# Fitting a minibinder to an IS110 family transposase

This site on an IS110 family transposase from Pseudomonadota poses a problem of mixed chemistry. Its strands present nonpolar side chains beside acidic groups and exposed backbone. A binder must cover the greasy surface while replacing the hydrogen bonds that nearby polar groups would otherwise make with water.

The target sequence, possibly a single domain of the protein: MFYLGIDVCKKTLDCMLLDTSTGKAKSKSIPNTSAGFVQLLEWLAKQKAPDAHVVLEPTGVYHEPAALALSDAGLTLSLVNPAQARQFAHGLG

The starting design, a helical minibinder of 89 residues: DEEEYEFEGVSEIVKKIKQMPPEEAAEYLKRILEKSIIKSLAAFLILRALFIEVFKEKGGEDSEEFQKLMKVFNEVRERFKKKREEEEQ

All structures here are computed, and their effects on binding are predicted rather than measured. Each variant is built on, and compared with, the working design, the best one so far.

## F7E

Binder F7, in helix 1, rests against target M16. The F7E variant is predicted to keep the affinity of the working design, and is set aside. Glutamate still touches M16, but the pose shifts: binder S11 gains a hydrogen bond to the target's G23 backbone, while backbone bonds to target A25 and S27 disappear. These changes may cancel.

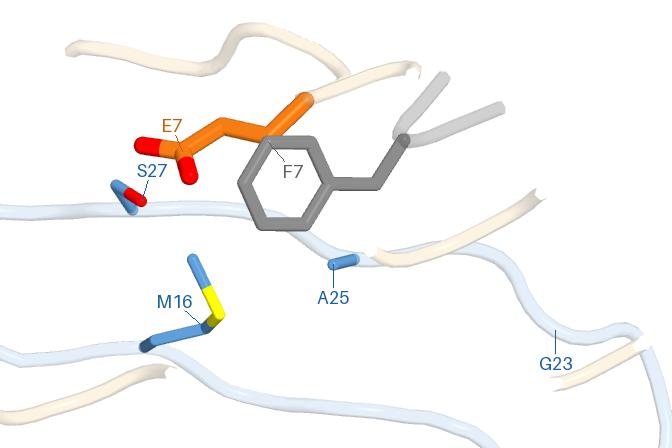
F7E beside target M16, G23, A25 and S27, with the old side chain gray, the new one orange and target residues blue. The close-ups each come from a single predicted structure, whose polar contacts are dashed; a bond that most other predictions lack is treated as absent in the text.

## A42S

Binder A42, in helix 3, lies against target G5. In the model, A42S looks like a wash and is not kept. Serine holds the same contact, suggesting that a small hydroxyl fits without adding anything useful.

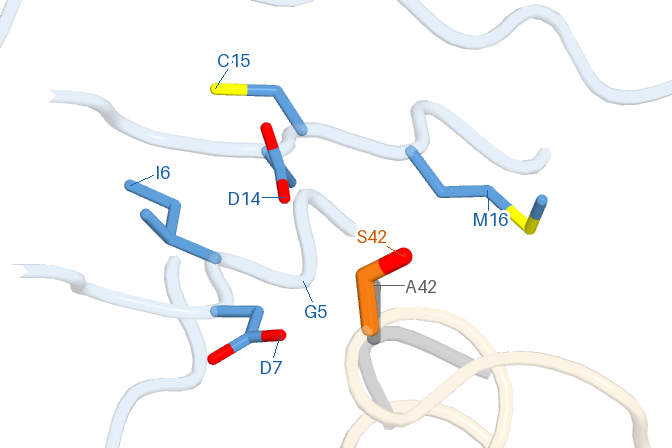
A42S with target G5, I6, D7 and C15.

## Y5F

Binder Y5, in helix 1, touches target M16 and forms a backbone hydrogen bond with target A25. The predicted verdict on Y5F is steady binding, so tyrosine stays. Phenylalanine preserves both interactions and also leans on A25, so the hydroxyl seems dispensable.

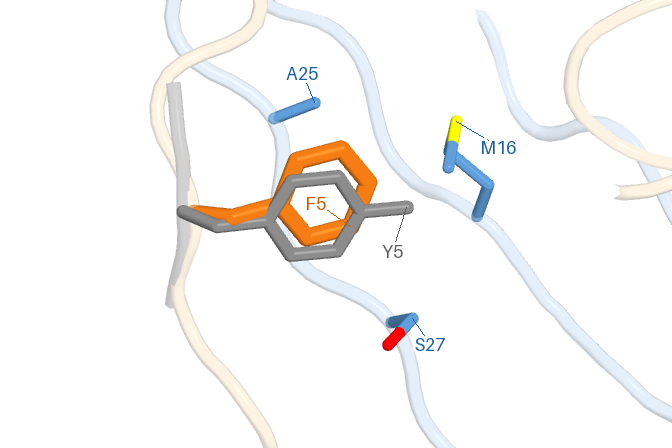
Y5F with target M16, A25 and S27.

## S40Y

Binder S40, in a loop, only grazes target M16. Should the binder carry S40Y, its affinity is expected to hold steady, and the edit is left behind. Tyrosine also just brushes M16, so the large ring apparently finds little to cover.

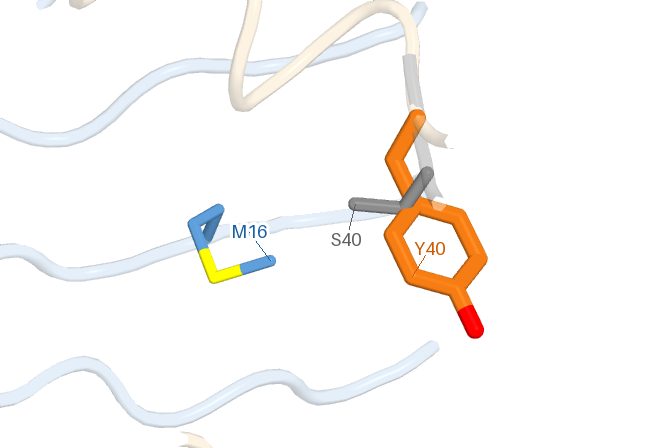
S40Y near target M16.

## F7E+N74D+R77Q

F7E returns with two edits in helix 4. Binder F7 touches target M16, N74 has no lasting target contact, and R77 forms a salt bridge with target E57. This variant is predicted to gain affinity and becomes the working design.

The pose shifts. Q77 hydrogen-bonds to target E57 and the V80 backbone while lying against V80 and P82. D74 also meets P82, and E7 has no stable contact. A neutral amide may suit this mixture of acid and backbone. F7E alone makes no difference, which points toward helix 4, but no single edit can be credited.

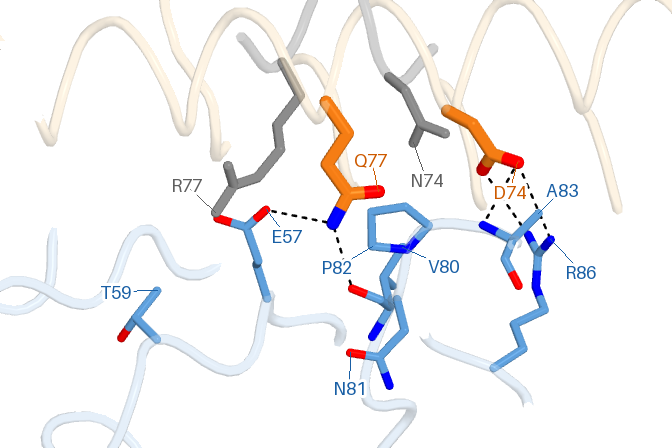
R77Q and N74D with target E57, V80, N81 and P82.

## L41F+L45A+R84K

In helix 3, binder L41 touches target D7 and E57, and L45 covers target V55, L56 and V80. In helix 4, R84 pairs with target D7. The modelled combination looks like a step backward and is dropped.

F41 additionally reaches V80, and K84 bridges D7 and E57, but A45 retains only V55. Uncovering that nonpolar patch may outweigh the additions, although the edits are not separated here.

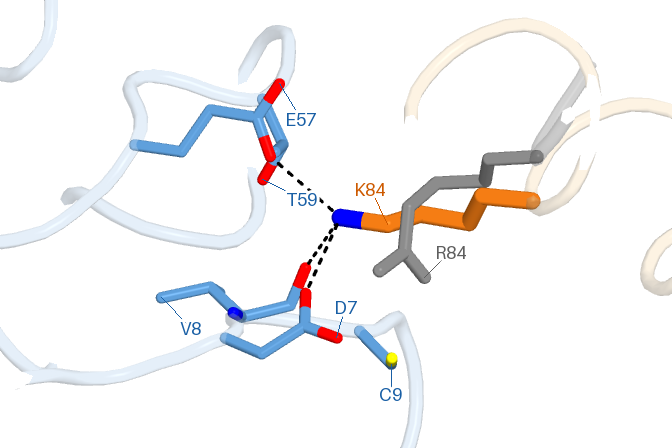
R84K with target D7, V8, C9, E57 and T59.

## E78I

Binder E78, in helix 4, sits against target P82. Predicted binding with E78I is unchanged, so glutamate remains. Isoleucine touches both P82 and target Q84, but extra nonpolar contact with this loop seems to be worth little.

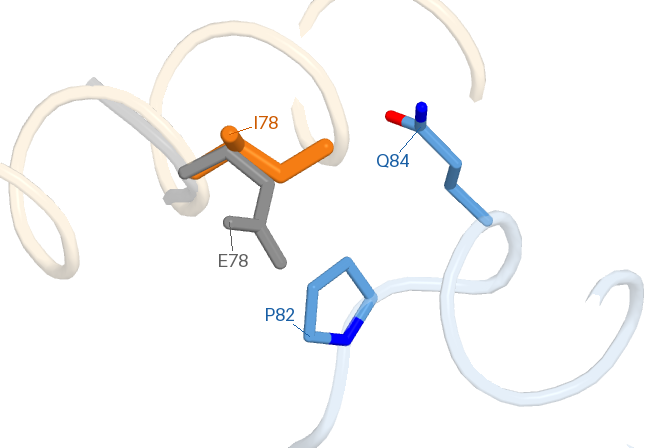
E78I with target P82 and Q84.

## R84K

R84K now comes alone, replacing the binder arginine that pairs with target D7. With this edit, affinity is expected to rise, and it joins the working design.

Lysine keeps the salt bridge, hydrogen-bonds to the target's V8 backbone and touches target T59. Its compact charged tip may fit better than arginine's broad one. The preceding combination with R84K therefore probably suffers from L41F, L45A or both.

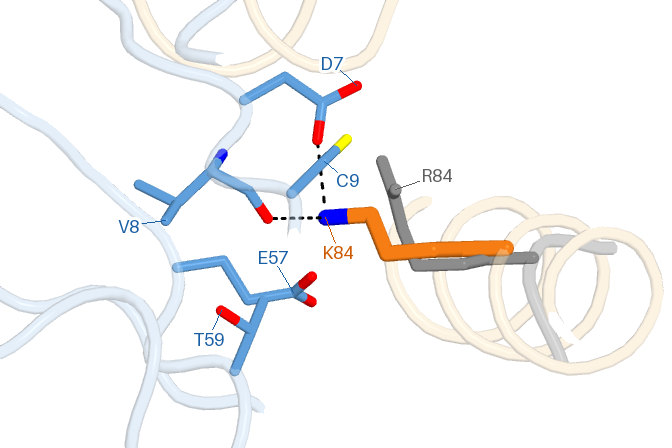
R84K with target D7, V8 and T59.

## F55Q

Binder F55, in helix 3, makes no lasting contact with the target. The F55Q variant is predicted to gain affinity and is carried forward. Glutamine makes no such contact either, so the interface contacts do not explain the improvement.

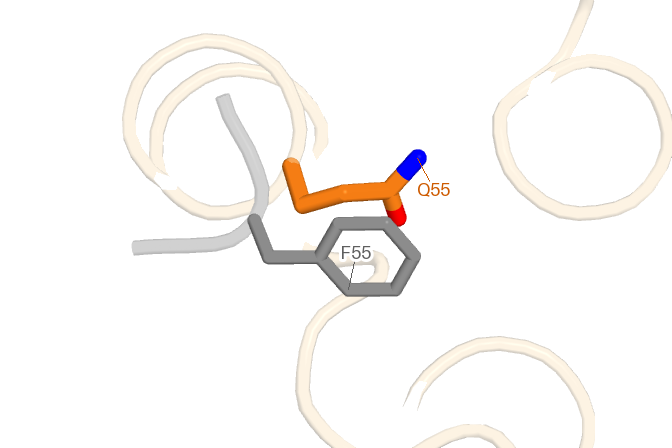
F55Q, with no target residue close enough to be drawn.

## A42P

In the working design, binder A42 touches target C15. Computationally, A42P looks like a setback, and alanine stays. Proline instead meets target G5, D7 and M16. Its rigid ring and missing backbone NH may disturb how helix 3 sits against the strands.

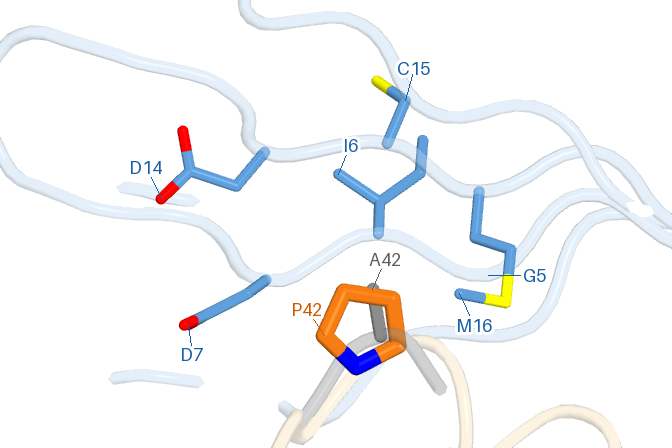
A42P with target G5, D7, C15 and M16.

## L45N

Binder L45 covers target V55, L56 and V80. The predicted verdict on L45N is much weaker binding, and it is discarded. Asparagine hydrogen-bonds to the target's I6 backbone but keeps only V55 of the original patch. That bond probably cannot repay the lost nonpolar contact and the cost of stripping water from an amide.

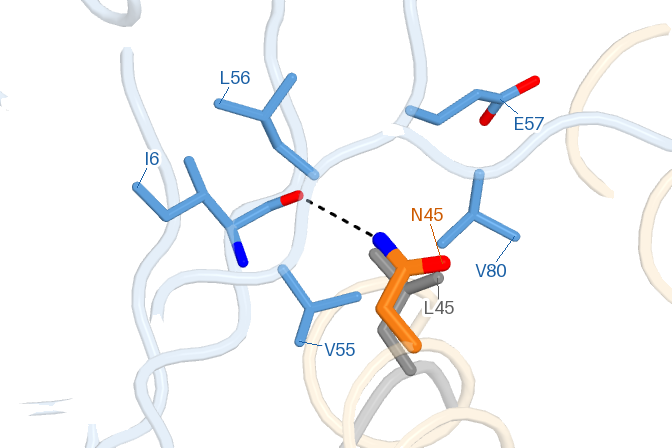
L45N with target I6, V55, L56 and V80.

## K15R+L45F+I46A

Binder K15, in helix 1, skims target T22. L45 covers the V55 patch, and its neighbor I46 contacts target Y3, M16 and L18. With these edits, affinity is expected to fall, so none is kept.

R15 only brushes target T22 and G23, F45 adds target E57, and A46 retains just L18. Either crowding at 45 or a gap at 46 could be responsible.

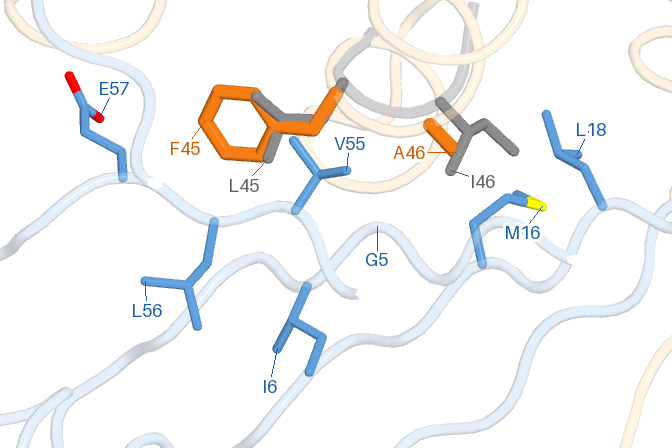
L45F and I46A with target M16, L18, V55, L56 and E57.

## L45F

Here L45F alone replaces the binder leucine over target V55, L56 and V80. The variant is predicted to lose much affinity and is set aside.

The ring reaches target I6 and E57 but leaves L56. The pose shifts, and binder E7 loses contact with target A25 and K26. Phenylalanine seems too bulky here, and the milder loss alongside I46A may mean that a smaller neighbor makes room.

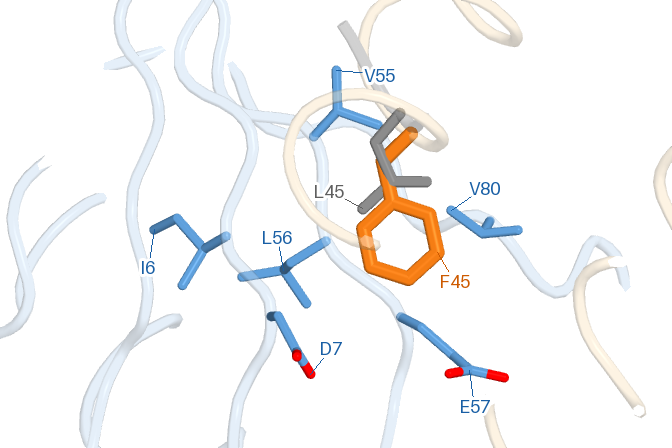
L45F with target I6, V55, L56, E57 and V80.

## L45F+Q67K+K71R

The same edit over the target's V55 patch is joined by two in helix 4, where binder Q67 and K71 have no stable target contact. In the model, this looks like a long step backward and is not adopted. K67 and R71 also find no partner. F45 keeps leucine's partners and adds target I6 and E57, but the outcome resembles L45F alone, again suggesting poor fit.

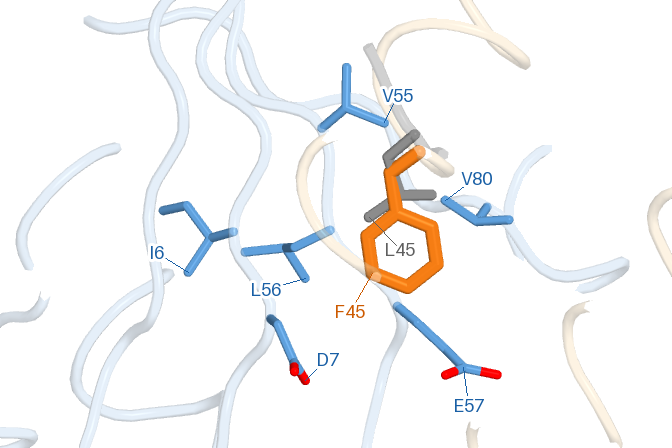
L45F with target I6, D7, V55, L56, E57 and V80.

## L50M

Binder L50, in helix 3, rests on target L18 and T20. Predicted binding with L50M is sharply worse, so leucine remains. Methionine keeps both contacts and adds target Y3, while binder E7 loses its hydrogen bond to the target's S27 backbone. The longer, more flexible chain may seat the binder differently, but the local contacts hardly explain so large a loss.

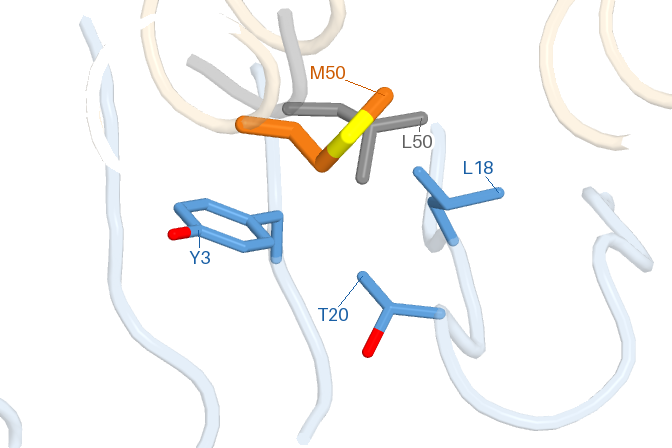
L50M with target Y3, L18 and T20.

## E7S

Binder E7 now lies along target A25, K26 and S27, hydrogen-bonding to the side chain and backbone of S27. Should the binder carry E7S, its affinity is expected to fall, and the edit is dropped.

Serine makes only a backbone bond with A25 and is probably too short to span this strand. Since phenylalanine and glutamate perform alike in the starting design, reach may matter more than charge.

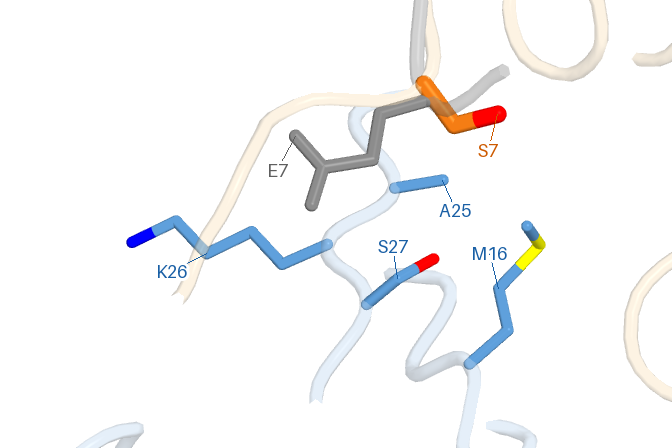
E7S with target M16, A25, K26 and S27.

## A42T

Binder A42 again starts against target C15. The A42T variant is predicted to bind far more weakly and is not retained. Threonine meets target G5, I6 and D7 instead. With serine tolerated earlier and proline unfavorable, the likely explanation is a tight space that admits only small side chains.

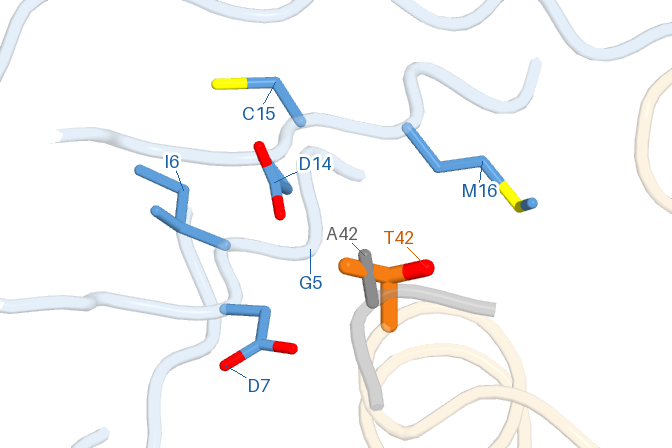
A42T with target G5, I6, D7 and C15.

## A49E+L50F+K84W

In helix 3, binder A49 touches target Y3, and L50 touches target L18 and T20. Binder K84 engages target D7, V8 and T59. The modelled variant looks like a major setback and is discarded.

E49 brings a charge against target Y3 and V55, F50 loses L18, and W84 merely lies against D7, without the salt bridge or backbone hydrogen bond. Each change could plausibly contribute.

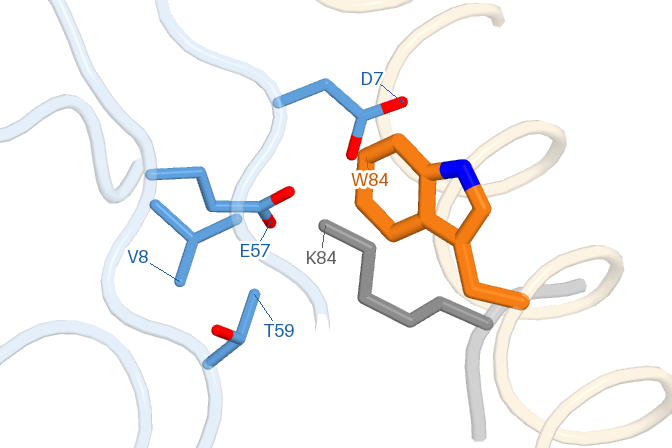
K84W with target D7, V8, E57 and T59.

## What this target wants from a binder

The best design carries F7E+N74D+R77Q+F55Q+R84K. It is predicted to bind far better than the starting design, with a confidently modelled interface.

Its sequence: DEEEYEEEGVSEIVKKIKQMPPEEAAEYLKRILEKSIIKSLAAFLILRALFIEVQKEKGGEDSEEFQKLMKVFDEVQERFKKKKEEEEQ

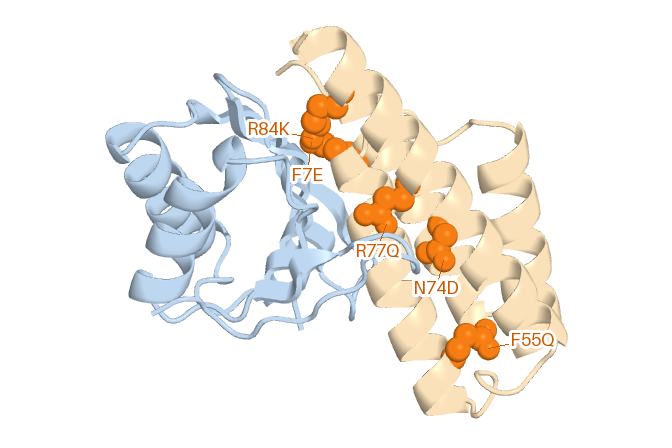
The final complex, with the target pale blue, the binder pale orange and side chains that differ from the start as orange spheres.

The predictions favor a closely fitted nonpolar center on binder helix 3. Position 42 should stay small, as alanine or serine. Leucine suits 45, over target V55, L56 and V80, and also 50, against target L18 and T20. Isoleucine at 46 covers target Y3, M16 and L18, though it is never tested alone.

Around this center, the predictions favor polar side chains that can reach the target's backbone: glutamate at binder 7 beside target S27, and lysine at 84 beside target D7 and V8. Binder Q77 and D74 meet the target around V80 and P82, but are supported only in combination. Glutamine is preferred to phenylalanine at binder 55, for no evident interfacial reason.

The computed results argue against proline or threonine at binder 42, asparagine or phenylalanine at 45, methionine at 50 and serine at 7. Several of these touch more target residues than the side chains they replace, so fit appears to matter more here than added contact.